Designing a minibinder against a bacterial deaminase domain protein

The target is a bacterial CMP/dCMP-type deaminase domain-containing protein: MNSFDIEQLKSAIAVARQAREHGNHPFGAILVDKNNQVLLSAENTVLTGHDCTGHAETNLVRMATQRYSSVELADCTLYSSTDPCAMCAGAIYWSGIKRVVFALSEIDLYEIVGPSPDHLYLPCREVFSHSQRKIEVLGPEPLLEKEAREVHSGFWTTA

The starting design is an 87-residue minibinder: VLEKIRRAARKALAKAGSPEDRRRIRQQARDLEAYARYLLKKIAKLRRKIKKAKKKGDKKRVEDLEIYLKIAEVLLENAVYLIVPEQ

Computed backbone of the complex, before any changes:
């Protein structure tokens, strides 16, 4: 993972913080093209949208595929604050995006959130291993672990 | 697990039909080795946390941590099967 990727992950974490400030789960994603230009950002909108599919990565893919061809998206990188869930991995697959980079691991997330029947323990790497396309996955990033955890601080306090 | 990932990568490289596929397989193997090293470190930390929680008699925390340890162990075991040749 290069220094540009690390800077983009910091931006995705900032989007996650914005999602939390807007009343949603603290998850964020950005899309960057082959020329290192940020094309799109997306927040989690599950709570405010009343939409269980309103994950940051799925929202990002929806917007991206409305604006860009799969050929254009094949040269893009999706940066996520957290390892994409199985639903988001499927969305990324169908978009044509071939590079995914994330900051916080699924295990670290589960430690923060606590045990839940809503957790589907299927990381994006395993989803993509069934792909006819090669999708490059980079993450988690240990240098950002503290920063990536901090956006969740006090959010998932159990009822 | 690291040697198993290297072996799987060598098998995939032997079947690769192009220089582009070979480059991608090598990059995938490097990422998977880094991921496996991360998982090994995480497993070690979880085991230390479990030992500490057992000493305190915190049964709920032990139960929770053992779930996360099991997940990490399964992910590490599965990492060797994540090498995918380019189609």
């Amino acid at each position: 993972m290069n220094s540009f990727d690390i800077e983009q992950l910091k931006s995705a974490i900032a989007v996650a913080r914005q999602a939390r400030e807007h009343g949603n789960h603290p998850f964020g994603a950005i899309l960057v093209d082959k020329n290192n230009q940020v094309l799109l950002s997306a927040e989690n909108t599950v709570l405010t949208g009343h939409d269980c599919t309103g994950h940051a990565e799925t929202n990002l893919v929806r917007m991206a595929t409305q604006r860009y061809s799969s050929v254009e998206l094949a040269d893009c990188t999706l940066y996520s604050s957290t390892d994409p869930c199985a639903m988001c991995a499927g969305a990324i697959y169908w978009s044509g995006i071939k590079r995914v980079v994330f900051a916080l691991s699924e295990i670290d997330l589960y430690e923060i959130v606590g045990p839940s029947p809503d957790h589907l323990y299927l990381p994006c790497r395993e989803v993509f291993s069934h792909s006819q396309r090669k999708i490059e996955v980079l993450g988690p990033e240990p240098l950002l672990e503290k920063e990536a955890r901090e956006v969740h601080s006090g959010f998932w306090t159990t009822a | 697990v690291l040697e198993k990932i290297r072996r799987a990568a060598r098998k995939a490289l032997a079947k690769a039909g192009s220089p582009e596929d070979r480059r991608r397989i090598r990059q995938q193997a490097r990422d998977l080795e880094a991921y496996a090293r991360y998982l090994l470190k995480k497993i070690a930390k979880l085991r230390r946390k479990i030992k500490k929680a057992k000493k305190k008699g915190d049964k709920k925390r032990v139960e929770d941590l053992e779930i996360y340890l099991k997940i990490a162990e399964v992910l590490l075991e599965n990492a060797v099967y994540l090498i995918v040749p380019e189609q």

The site on the target mixes nonpolar side chains (Ile107, Tyr121, Pro123, Leu138, Pro140) with acidic ones (Glu106, Asp108, Glu111, Glu126, Glu136) and basic ones (Arg125, Lys134). The binder meets it mainly through its second and third helices. Every structure and binding outcome described here is predicted by computer, not measured.

Each step mutates the best design so far. Residues belong to the binder unless identified as the target's.

Step 1. Problem: What does Y68H+I71L do in helix 3? Solution: The modelled interaction gets weaker. Tyr68 packs against target Tyr110 and Glu111 and hydrogen-bonds to the former's backbone, while Ile71 rests on target Tyr121. The mutant cannot be placed reliably on the target, so its contacts are unknown and neither mutation can be singled out. The starting design stays.

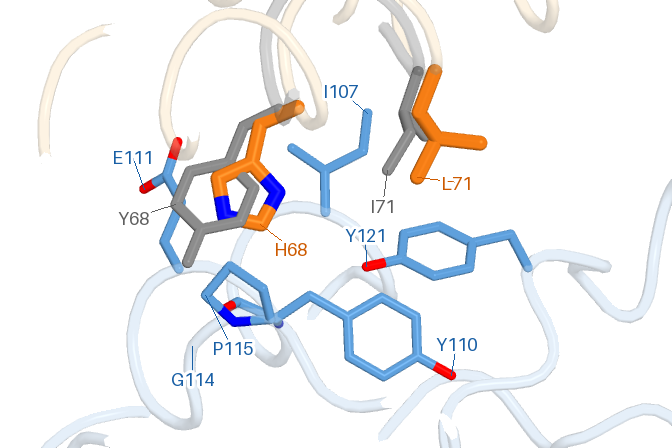
Y68H+I71L, with old side chains in gray, new ones in orange and target residues, including Tyr110, Glu111 and Tyr121, in blue. Throughout, dashed lines are the polar contacts of just the one model drawn; a bond that most other predictions lack is treated as absent in the text.

Step 2. Problem: How does Q27E+L65I fare? Solution: The modelled interaction is about the same, and the pair is set aside. Gln27 in helix 2 only grazes target Glu136, as Leu65 in helix 3 does target Glu111. Neither replacement makes a lasting contact, but there seems little to lose.

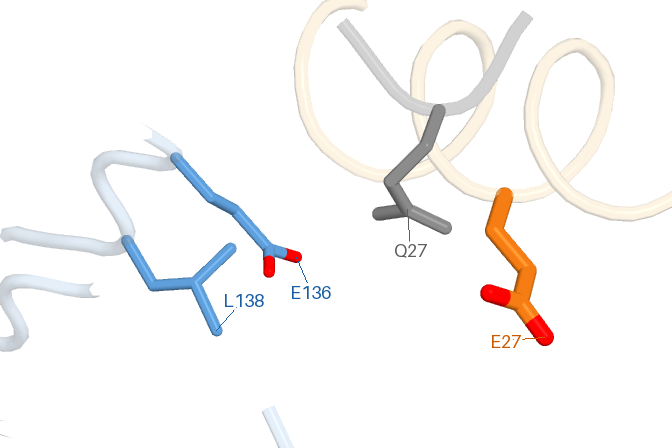
Q27E beside target Glu136 and Leu138.

Step 3. Problem: What comes of L75Y+L82M? Solution: The modelled interaction gets stronger, and both mutations are kept. In helix 3, Tyr75 retains leucine's packing against target Ile107 and Pro123, reaches target Tyr121, and hydrogen-bonds to target Glu106 and the backbone of target Leu122. In the following loop, Met82 extends the contact from target Arg125 to target Glu126 and Ser129. Fuller coverage at either position could explain the gain.

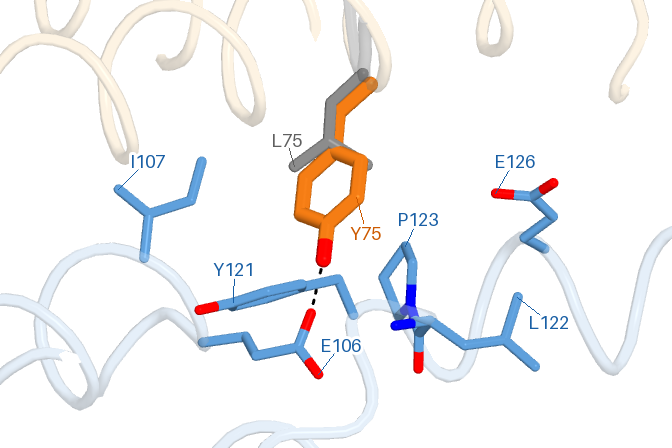
L75Y among target Glu106, Ile107, Tyr121, Leu122 and Pro123.

Step 4. Problem: What happens with L32A in helix 2? Solution: It weakens the modelled interaction and is dropped. Leu32 only brushes target Arg125, yet with alanine that touch disappears and the binder shifts. Helix 3 gains packing, while Arg24 and Asp31 leave target Lys134 and Leu138, respectively. Leucine's bulk may help set the binder's orientation.

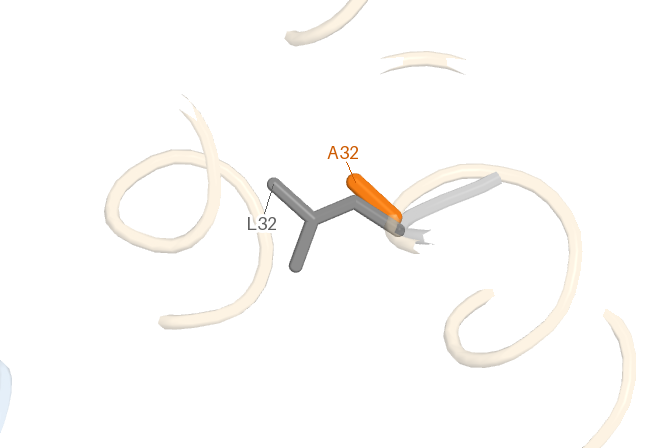
L32A, with the old binder overlaid on the new pose and no target residue near enough to draw.

Step 5. Problem: What is the effect of N78R in helix 3? Solution: A stronger modelled interaction makes this the best design so far. Asparagine's hydrogen bond to target Glu126 becomes a salt bridge. The charge pairing apparently outweighs the loss of Tyr75's contacts with target Tyr121 and Leu122, and of Met82's with target Ser129.

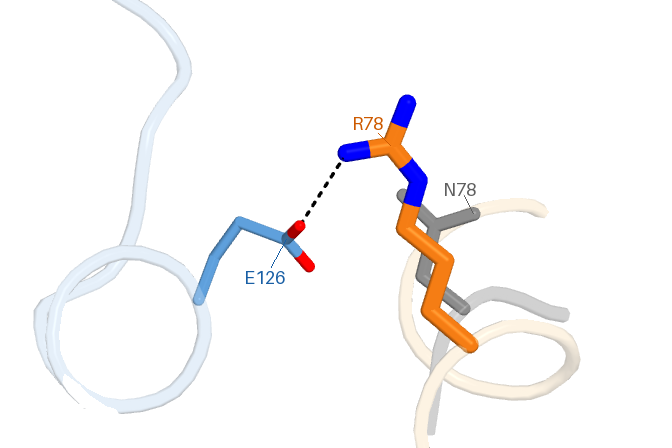
N78R facing target Glu126.

Step 6. Problem: Where does D64G+Y75W lead? Solution: The modelled interaction weakens, so neither is kept. Gly64 retains little of aspartate's packing against target Pro115, and glycine tends to destabilize helices. Trp75 adds packing with target Tyr121 but lacks tyrosine's hydrogen bond to target Glu106. Either mutation could be responsible.

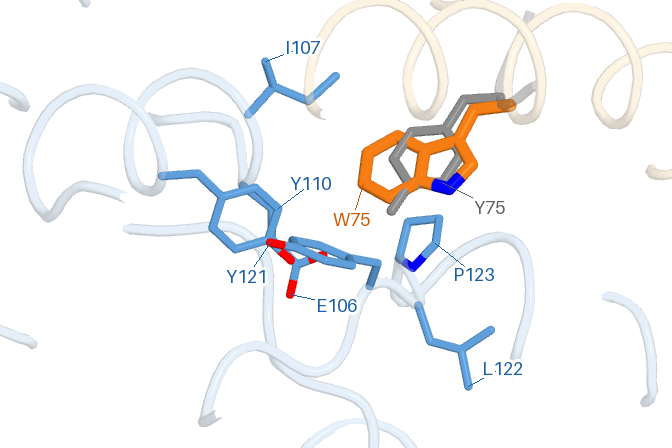
Y75W near target Glu106, Ile107, Tyr121 and Pro123.

Step 7. Problem: How does the design respond to K60I+M82A? Solution: The modelled interaction gets much weaker, and the pair is discarded. Position 60 in helix 3 has no stable target contact before or after, whereas Ala82 loses methionine's packing against target Arg125. That loss is a plausible cause, although an indirect effect of K60I remains possible.

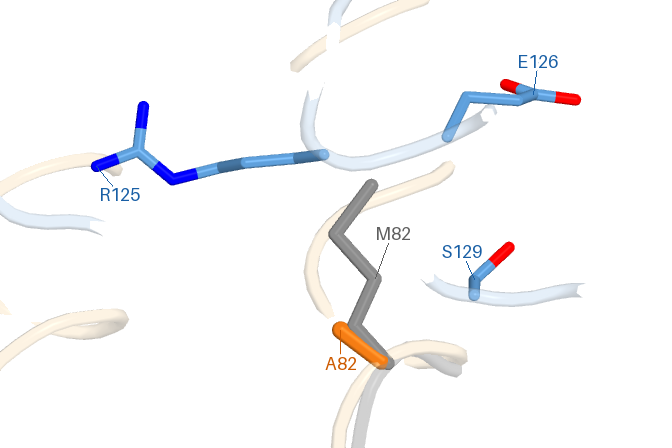
M82A beside target Arg125, Glu126 and Ser129.

Step 8. Problem: What does E86D do near the binder's C-terminus? Solution: The modelled interaction holds level, and Glu86 stays. Both acids merely skim target Lys134, so their difference in length seems unimportant.

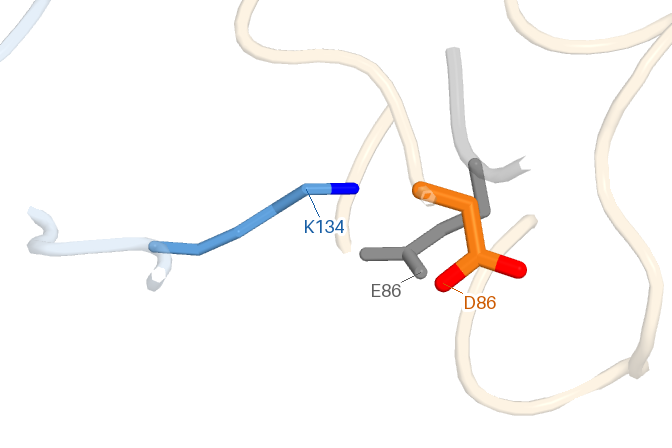
E86D near target Lys134.

Step 9. Problem: What follows from R24F in helix 2? Solution: It strengthens the modelled interaction and is carried forward. Arg24 holds a positive charge against the similarly charged target Lys134. Phenylalanine keeps that packing without the repulsion and also reaches target Ile135, while Asp21 gains a salt bridge to the same lysine. A neutral ring probably suits the lysine's hydrocarbon stem.

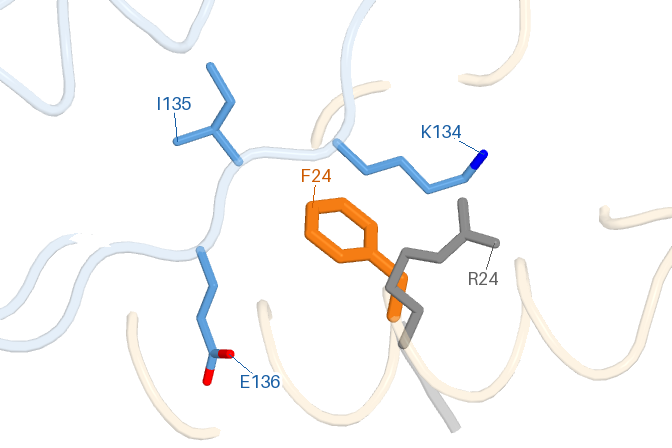
R24F alongside target Lys134, Ile135 and Glu136.

Step 10. Problem: How does Y38R play out in helix 2? Solution: The modelled interaction becomes far weaker, so Tyr38 stays. Tyrosine lies against target Ser105 and Pro140 and hydrogen-bonds to target Ser105 and Asp108. Arginine touches only target Pro140 and Pro142, suggesting that a flexible, charged chain cannot fill the ring's place.

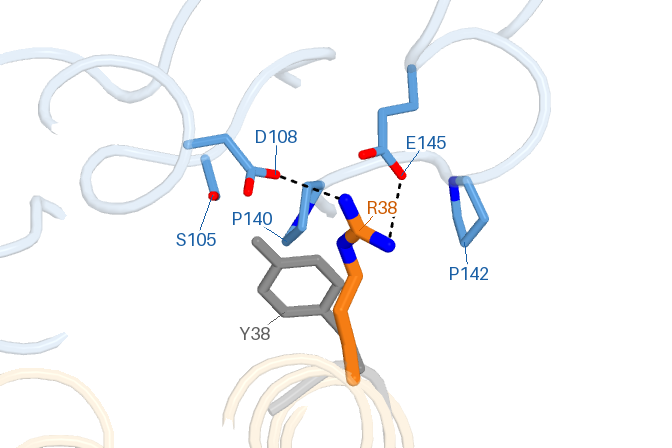
Y38R with target Ser105, Asp108, Pro140 and Pro142.

Step 11. Problem: What about Y38E+K42R? Solution: This pair gives a weaker modelled interaction and is dropped. Glu38 also abandons target Ser105 and Asp108 for the prolines. One turn along, Arg42 preserves lysine's salt bridges to target Asp108 and Glu111 and adds one to target Glu145. Given step 10, losing tyrosine is the likelier cause.

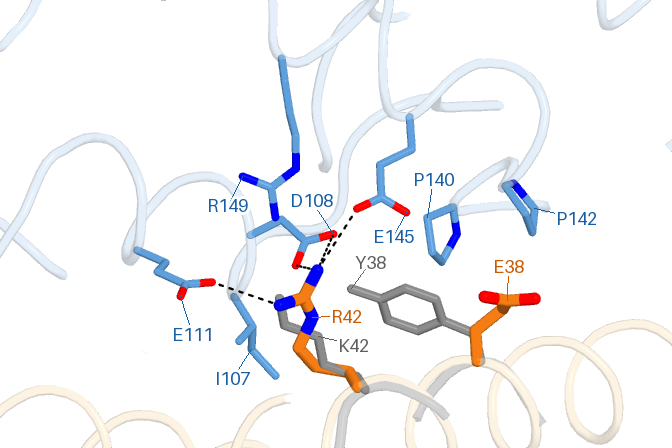
Y38E+K42R with target Asp108, Glu111, Pro140, Pro142 and Glu145.

Step 12. Problem: What does K41R change in helix 2? Solution: The modelled interaction is essentially unchanged, and Lys41 remains. Lysine has no persistent target partner, and arginine only just reaches target Pro142, probably too lightly to matter.

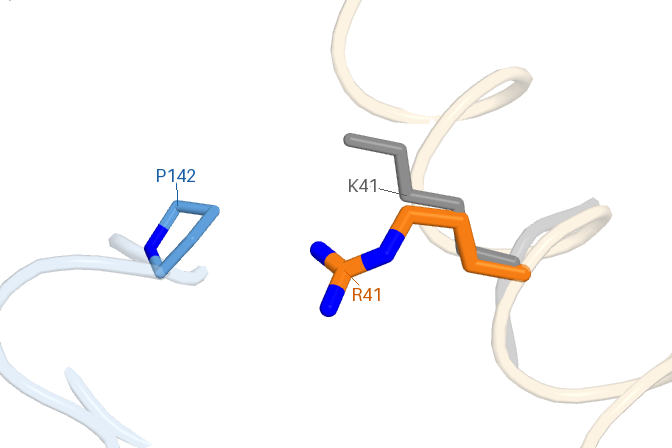
K41R near target Pro142.

Step 13. Problem: How does D31H+D64M compare? Solution: The modelled interaction stays much the same, so neither is adopted. His31 replaces aspartate's like-charge encounter with target Glu136 with a hydrogen bond and packing, and still touches target Leu138. Met64 rests on target Pro115 as aspartate does. The contacts do not explain why this friendlier chemistry brings no gain.

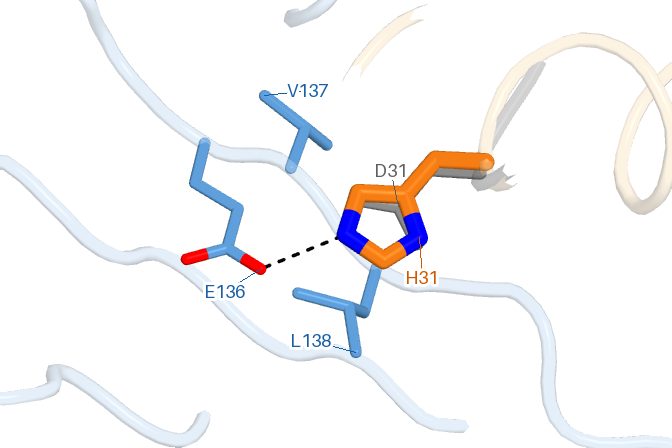
D31H beside target Glu136, Val137 and Leu138.

Step 14. Problem: What results from Y75F+M82L? Solution: There is little change in the modelled interaction, and Tyr75 and Met82 remain. Phe75 keeps the packing against target Ile107 and Pro123 and adds target Tyr121. Leu82 covers target Arg125 and Glu126 but misses target Ser129, which methionine reaches in the current model. The tie hints that the ring at 75, more than its hydroxyl or Met82, matters in step 3.

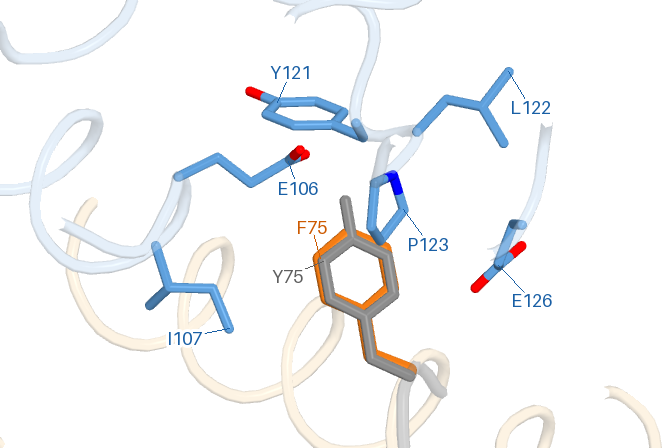
Y75F among target Ile107, Tyr121 and Pro123.

Step 15. Problem: What happens with D31S+Y75M? Solution: The modelled interaction gets weaker, and both are rejected. Ser31 trades packing against target Leu138 for hydrogen bonds to target Arg125 and the backbone of target Val137. Met75 still touches target Ile107 and Pro123 and adds target Glu106, but Ile71 loses target Ile107. The missing ring or the lost packing could be the cost.

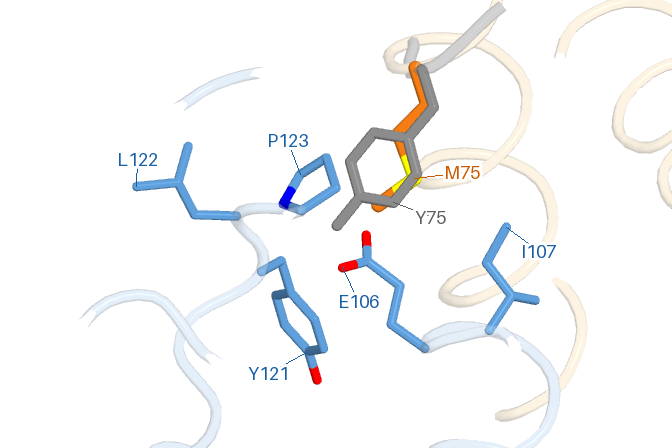
Y75M near target Glu106, Ile107 and Pro123.

Step 16. Problem: How does I71L+V74K fare in helix 3? Solution: The modelled interaction grows stronger, and both are kept. Leu71 stays on target Tyr121 but leaves target Ile107, while Ile67 now also meets that tyrosine. Neither valine nor lysine at 74 holds a target contact, so the contacts offer no clear explanation. Since I71L is accommodated here, Y68H becomes the likelier culprit in step 1.

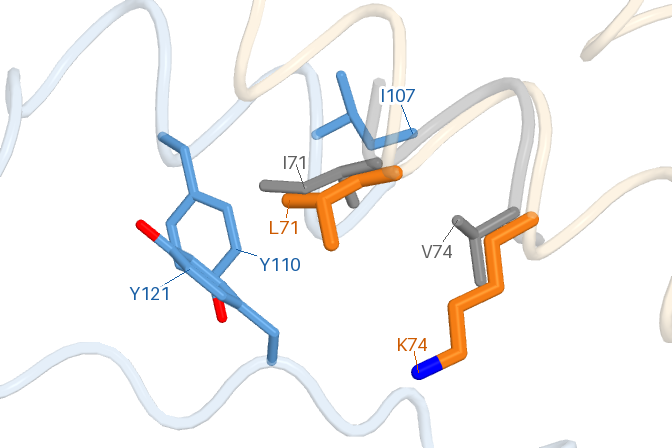
I71L+V74K with target Ile107, Tyr110 and Tyr121.

Step 17. Problem: What does A34R+Y38W do in helix 2? Solution: The modelled interaction comes out about even, and the pair is not retained. Trp38 loses tyrosine's hydrogen bonds but packs against target Ser105, Asp108 and Pro140. Arg34 forms a salt bridge to target Glu141, where alanine has no partner. Either another aromatic ring suffices at 38, or the new bridge offsets a loss.

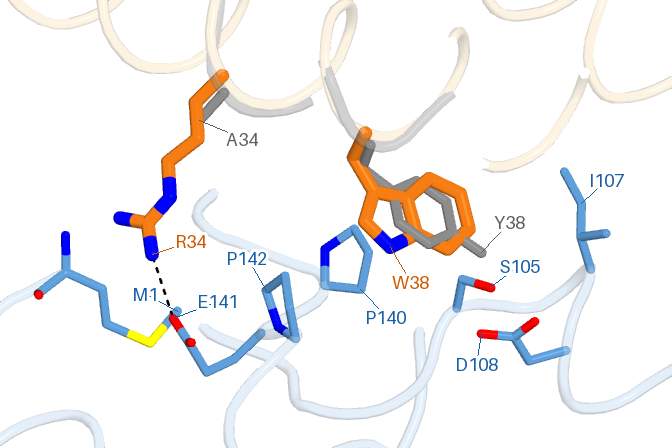
A34R+Y38W with target Ser105, Asp108, Pro140 and Glu141.

The best design overall comes from step 16 and carries R24F+I71L+V74K+L75Y+N78R+L82M. Its modelled interaction is much stronger than the starting design's, and its interface is predicted with confidence.

Its sequence is: VLEKIRRAARKALAKAGSPEDRRFIRQQARDLEAYARYLLKKIAKLRRKIKKAKKKGDKKRVEDLEIYLKLAEKYLERAVYMIVPEQ

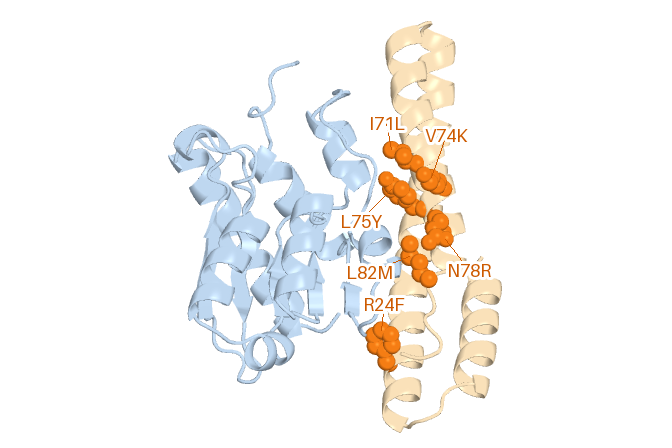
The final complex, with the target in pale blue, the binder in pale orange and side chains that differ from the start as orange spheres.

What does this target want from a binder? Along helix 2, the predictions favor a nonpolar ring at 24 against target Lys134 and Ile135, leucine's bulk at 32, and an aromatic residue at 38 beside target Ser105 and Pro140. Tyr35 adds packing, while Lys42 and Lys49 meet the acidic patch of target Asp108 and Glu111, though none of these three is tested alone.

Along helix 3 and its loop, they favor Tyr68 against target Tyr110, nonpolar side chains at 67 and 71 on target Tyr121, and tyrosine or phenylalanine at 75 over target Ile107 and Pro123. Arginine at 78 complements target Glu126, and methionine or leucine at 82 covers target Arg125.

The predictions argue against charged residues at 38 and alanine at 32. Less certainly, because each is tested only in a pair, they also disfavor Ser31, Gly64, His68, Ala82, and tryptophan or methionine at 75.